# Designing a minibinder for a putative phosphoesterase

How can a small protein grip a surface where oily, aromatic and charged side chains lie close together, many of them on loops? It must cover nonpolar groups without leaving polar ones stranded. The target here is the putative phosphoesterase SAMN05444392_102138 from Thermoactinomycetaceae. All structures and outcomes below are a model's predictions, plausible but untested by experiment.

Target sequence: MDFGIVAFPRKDVQDTANSFRKRYDPHYTFIPPHITLKEKFTADEEDLSHIVPKLSKIAKESQPFTIQINKVSHFHPVTSTIYLAIDEQKPLHDLHQKIHDIFPNTDHPYEFIPHVTIGQKMREEELHDVYGRLRMQTFDLFSIIDRFHLMYQLENKSWSIHQSFIFSDL

Starting binder, 85 residues: MKFEVFSKDLGFRLTAYMDDDGKLILELIVDGKTFTYKSKDKKNEEDFDKFKKVPEYVVEHSRSPEEAKRYFFLYVFVLSFFDEI

Modelled complex:
Amino acid sequence: MDFGIVAFPRKDVQDTANSFRKRYDPHYTFIPPHITLKEKFTADEEDLSHIVPKLSKIAKESQPFTIQINKVSHFHPVTSTIYLAIDEQKPLHDLHQKIHDIFPNTDHPYEFIPHVTIGQKMREEELHDVYGRLRMQTFDLFSIIDRFHLMYQLENKSWSIHQSFIFSDL
Amino acid sequence: MKFEVFSKDLGFRLTAYMDDDGKLILELIVDGKTFTYKSKDKKNEEDFDKFKKVPEYVVEHSRSPEEAKRYFFLYVFVLSFFDEI
């Protein structure tokens, strides 16, 4: 069974993302606007019996934090994706790192780029046109992150919550 | 499946190949440092044909060693995060 780990931003960020995703993201109906913390992985029940307690521990050790989104960016030319860029925030990077440390085989360096996808699988010309318009817009979005979710993928490719992990209060 | 990707006068080299275990390898050598990506799963020839296009793009479009590093880390990030979640 395929899983992933995400955080969901608050409603106004989701509404903003969806105003673009409806036209530009083929996955619009499969999953709400989200921040990917751990990319798709395959696990059985035994694997989950080890993973879930570790996720619970990370959540209990975590405190709610804020994120800010002030601009749109893209991953062209590597992939035809436009996204809401999340300003660098240490708690978000730490959360990502703690979650990734559960999984063996981190065997290459990379830089975590937290984002909310608003368009993907776009034709190159369309991506340039959309980005050209969006880079001129002012964004002033803010969200509290107080939980993350272990998601599983259904046969129809939609994603559903398997379990939610709520951060500690102060 | 092994192929050599070319080096440029701009002071960086990018190599793509499959190792003996069928893993896709991408290596950037720049400023005397080596950066390596290795795929988690075995891949087939069709996967390799798609994979090798990224080094070709990076070499064709980079104007500096710094720009080649930026493309490399972006590509490694994207390969590590799938677009379907």

The starting design has no reliable modelled placement on the target. Each step makes one or more swaps in the current lead, the best binder so far, and is judged against it.

## The binder's tail and second helix

After I85L, at the tip of the binder's tail, is the binder predicted to attach better? Yes, it attaches better, and becomes the current lead. The model now settles on a pose, with L85 against the target's strand residues G4, V6, T36 and W159. Leucine branches farther from the backbone than isoleucine, which may suit this largely nonpolar patch, though there is no dependable earlier pose for comparison.

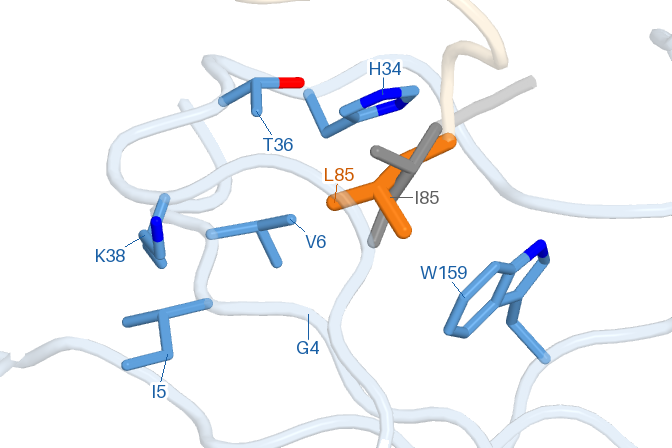
I85L, with the old side chain gray, the new one orange, and target residues including V6, T36 and W159 blue. In every panel, a dashed line is a polar contact in that particular model; a bond that most other predictions lack is treated as absent in the text.

Would F77Y, in the binder's second helix, likely compromise its hold? Yes, a looser hold is predicted, and the swap is dropped. F77 rests against the target's F75, H115 and loop residues Y110 to I113, whereas Y77 yields no trustworthy pose. With the neighbors it has in this design, the ring may have trouble accommodating a hydroxyl.

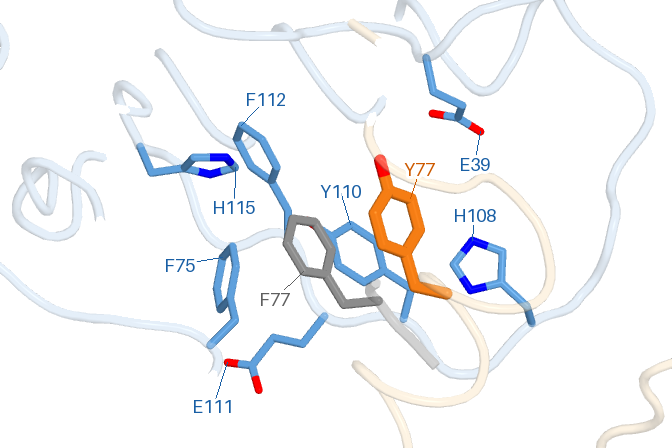
F77Y beside target F75, Y110, F112 and H115.

Does Y75W, in the same helix, strengthen the modelled grip? No, it stays roughly where it was, and Y75 remains. Tyrosine touches target V78; tryptophan adds target P77, while binder F82 gains target T81. Covering more of this loop apparently earns little.

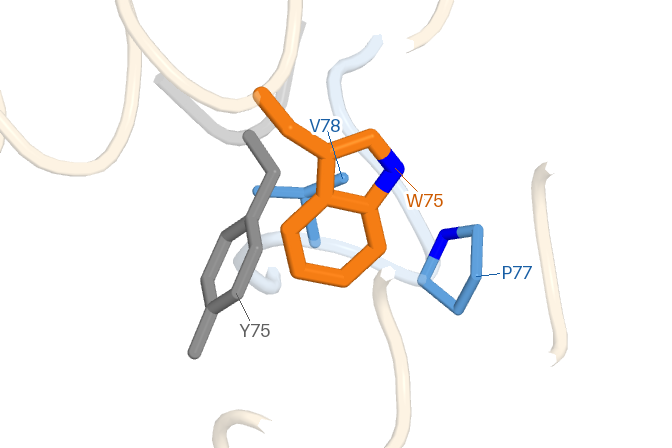
Y75W beside target P77 and V78.

Is pairing V78H in the helix with D83W in the tail a predicted improvement? No, it is a large step backward, with no credible pose, and both are discarded. Binder V78 nestles against the target's F75, V78 and T79, while binder D83 only grazes target K40. A polar ring may disrupt the oily contact, or tryptophan may crowd the tail; the blame cannot be divided.

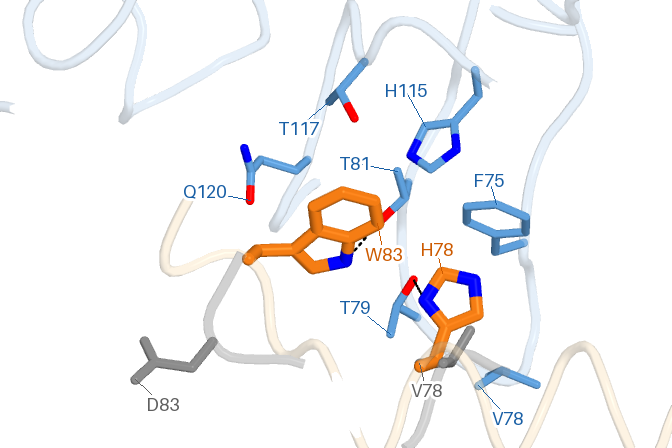
V78H and D83W, with target residues including F75, V78, T79 and T81.

## The binder's sheet and helical face

What would you expect from Y37H, in the binder's fourth strand? Expect much weaker binding, so Y37 stays. Tyrosine lies against target H108, and with histidine the model cannot place the binder reliably. The smaller, more polar ring may support the binder's own fold less well, since that contact alone hardly explains the loss.

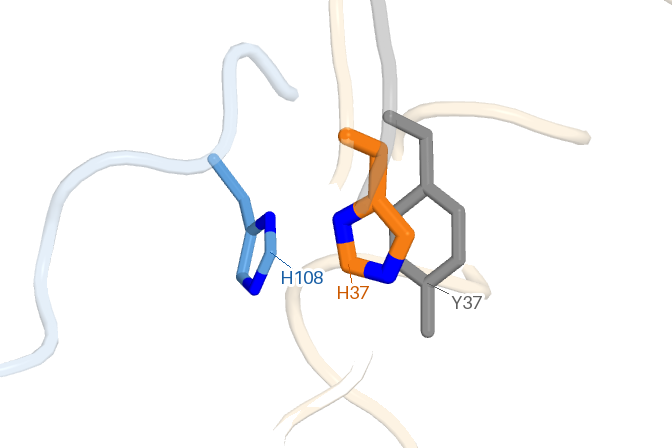
Y37H near target H108, with the variant laid onto the earlier design's pose.

Does predicted binding get worse or better with L74R, in the second helix? Better, most likely, and this becomes the current lead. Leucine touches the target's F75 and V78. Arginine keeps F75, reaches I113, and hydrogen-bonds to target S73, Y83 and the H74 backbone. Its long stem and polar tip seem suited to this mixed surface. Some packing elsewhere is lost, but binder F73 and Y75 gain hydrogen bonds to the backbones of target E111 and H76, respectively.

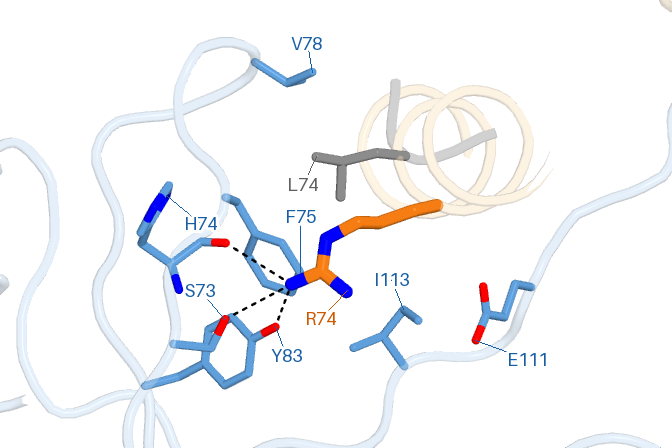
L74R among target S73, H74, F75, Y83 and I113.

After Y71F, earlier in that helix, does the modelled binder attach better? No, it attaches less well, and Y71 is kept. Neither ring touches the target steadily, so any effect is probably indirect. Packing shifts elsewhere, and binder R74 and Y75 lose their hydrogen bonds to target S73 and H76.

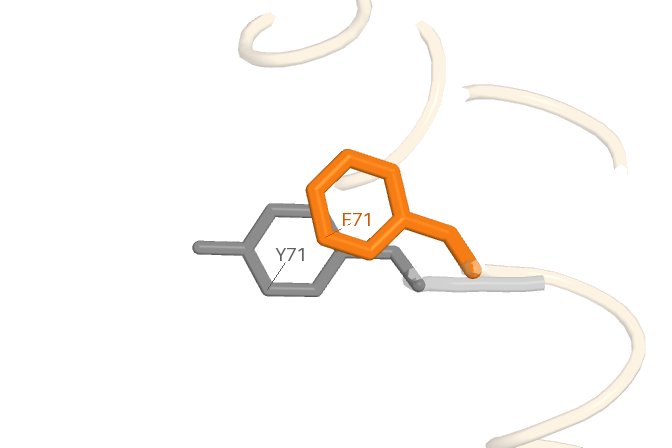
Y71F, with no target residue close enough to be drawn.

Would K38R, in the fourth strand, likely compromise the hold? Unlikely; the predicted hold stays about the same, and the swap is not adopted. Lysine just brushes target H108, while the arginine variant makes a backbone hydrogen bond to it. The charge is unchanged, and the extra bond brings no evident benefit.

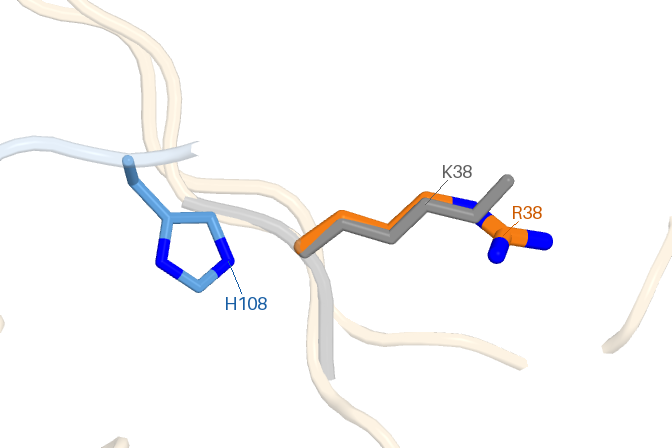
K38R beside target H108.

Do F73L and F77Y together, both in the second helix, strengthen the computed grip? Yes, greatly, and the pair enters the current lead. L73 preserves phenylalanine's contacts with target P109 and Y110 and its backbone hydrogen bond to E111. Y77 still covers target Y110 to I113 but leaves H115. Binder R70 and R74 now form salt bridges with target E111, R74 giving up its earlier hydrogen bonds.

Since F77Y alone hurt an earlier design, context evidently matters. The smaller L73, one helical turn away, may make room for tyrosine, but R74 has also arrived since then, and neither swap can claim the credit alone.

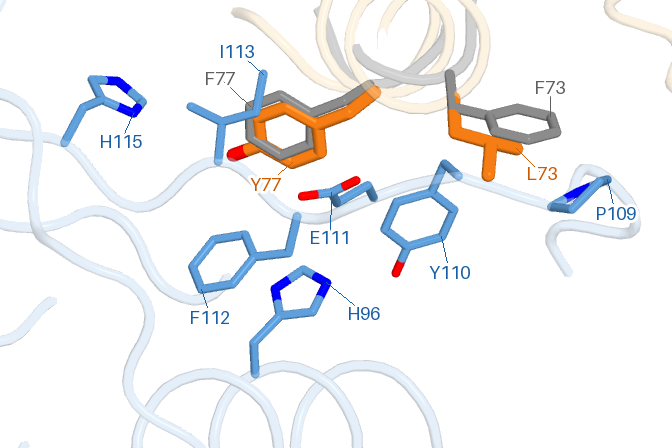
F73L and F77Y along target P109, Y110, E111, F112 and I113.

Is S80K, farther along the helix, predicted to improve on the current lead? No, it is a major setback and is rejected. Serine scarcely reaches target H108, whereas lysine hydrogen-bonds to target T106 and leans on Y110. However, binder Y75 loses target H76, and binder F82 loses target T81. The longer side chain may nudge the helix out of place, outweighing its new contacts.

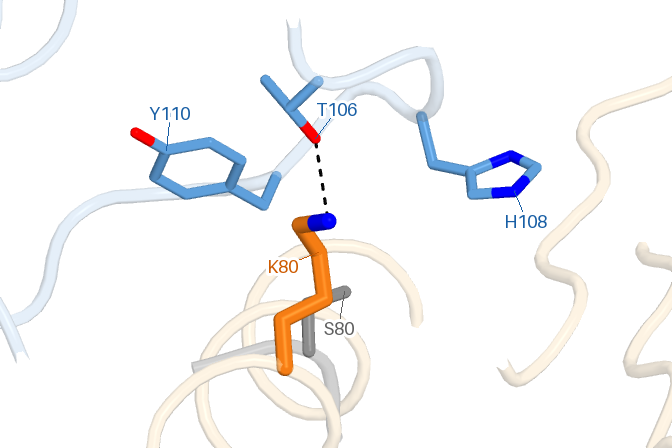
S80K near target T106, H108 and Y110.

## The helix end and the tail

What would you expect from Y77L in the helix combined with L85S in the tail? Expect far weaker binding, with no dependable pose; neither is retained. Binder Y77 loses the ring that covers target Y110 to I113. Binder L85 loses the oily side chain that meets target G4, V6, T36, E39 and W159. Either could be responsible.

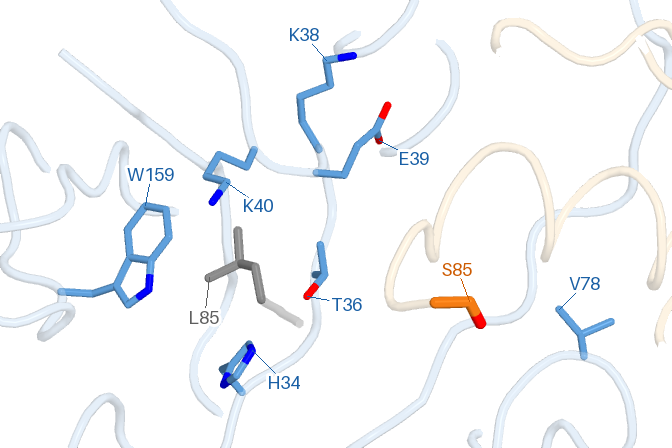
L85S near target T36, E39 and W159, with the variant laid onto the earlier design's pose.

Does predicted binding get worse or better with L85S alone? Most likely neither, so L85 stays. Serine gives up leucine's packing and its backbone bond to target T36, merely skimming target H27, and binder E84 loses packing too. These tail contacts seem dispensable in the current lead. That points to Y77L as the likelier cause of the preceding loss, although it is never tried alone.

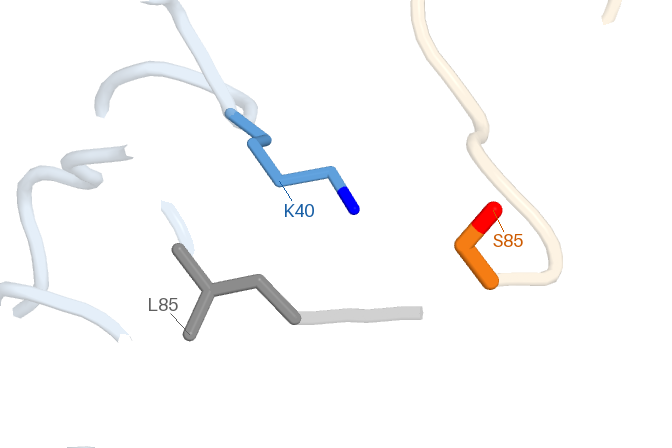
L85S near target K40, with the old binder laid onto the new pose.

After F81Y, at the end of the helix, is attachment predicted to improve? No, it is about as before, and F81 remains. Both rings meet the target's E39, H100 and Y110, though tyrosine leaves T106. Binder Y37 slips off target H108, and binder L85 shifts its backbone bond from target T36 to H34. This partly polar spot appears to accept a hydroxyl without rewarding it.

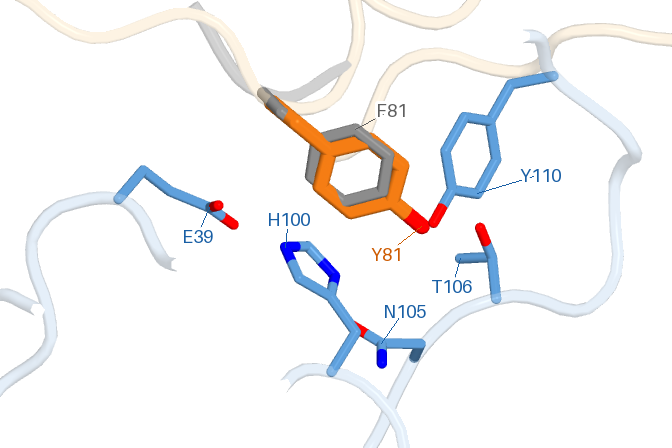
F81Y among target E39, H100, T106 and Y110.

Would E84R, in the tail, likely compromise the hold? Unlikely; the modelled hold is much the same, and E84 is kept. Glutamate contacts target H27 and forms a salt bridge with target K121. Arginine instead puts a positive charge near that lysine, and neighboring tail residues lose hydrogen bonds. A flexible, water-exposed tail could explain why this costs so little.

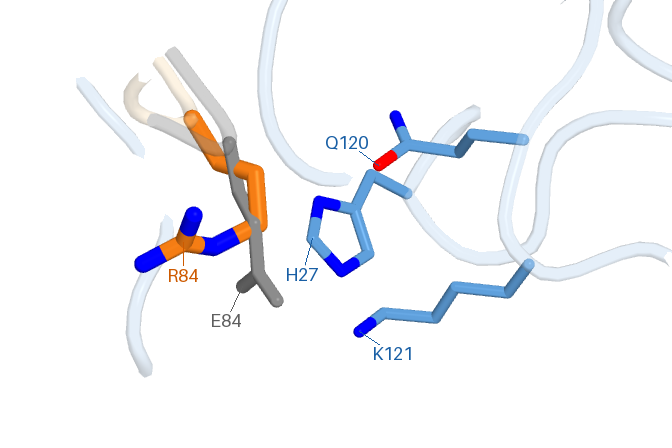
E84R near target H27, Q120 and K121.

## The binder's two helices

Do K53R in the first helix and L73Q in the second strengthen predicted binding? No, it gets much weaker, no convincing pose emerges, and both are dropped. Binder K53 touches target P77, while binder L73 covers target P109 and Y110. Glutamine's polar amide on those rings is a plausible culprit, but the arginine cannot be cleared.

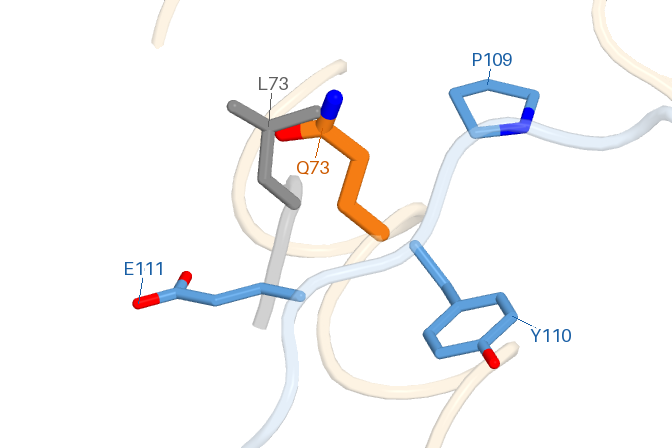
L73Q beside target P109, Y110 and E111.

Is Y57V in the first helix with L73A in the second a predicted improvement? No, it falls far behind and is set aside. V57 still touches target P77, and A73 keeps leucine's partners and backbone bond. Yet binder Y75 loses the target's H76 and P77, binder F35 moves against target H108 and P109, and binder K40 nears the like-charged target K38. Shrinking these side chains may let the binder shift, though their separate effects are unknown.

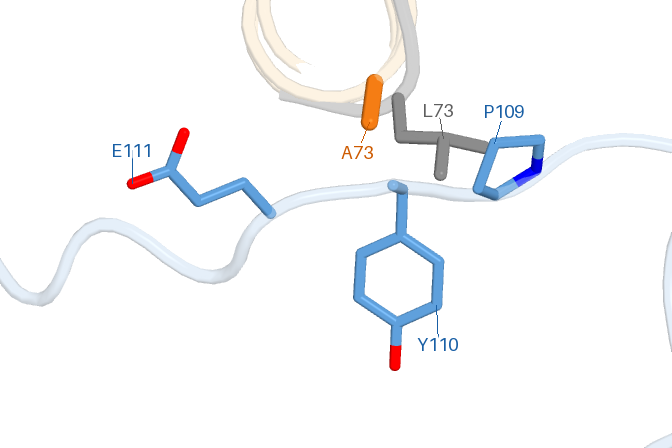
L73A near target P109, Y110 and E111, with the old binder laid onto the new pose.

## What this target wants

The best design carries F73L, L74R, F77Y and I85L. It is predicted to bind far better than the start, with a confidently modelled interface.

Its sequence: MKFEVFSKDLGFRLTAYMDDDGKLILELIVDGKTFTYKSKDKKNEEDFDKFKKVPEYVVEHSRSPEEAKRYFLRYVYVLSFFDEL

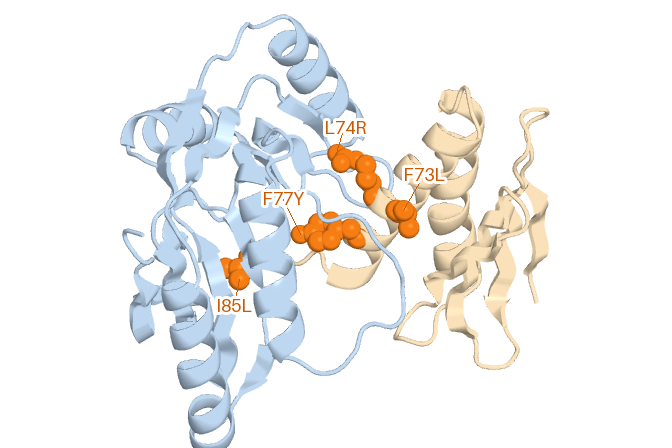
The whole complex, target pale blue and binder pale orange, with side chains that differ from the start as orange spheres.

The predictions favor a binder whose second helix lies between two target loops, F75 to T79 and H108 to I113. On the binder, they favor leucine at 73 against target P109 and Y110, paired with tyrosine at 77 along target Y110 to I113. Arginine suits binder position 74, where it joins R70 in pairing with target E111. An aromatic residue at binder 75 and valine at 78 cover the other loop, and either phenylalanine or tyrosine serves at 81.

The predictions also favor keeping binder Y37, Y71 and a small residue at 80. They caution against polar or very small residues at 73, losing the ring at 77, and histidine at 78, though those changes appear only in paired swaps. Tail positions 84 and 85 look tolerant once the helix is well seated. Above all, avoid adding local contacts at the expense of the helix's fit against both loops.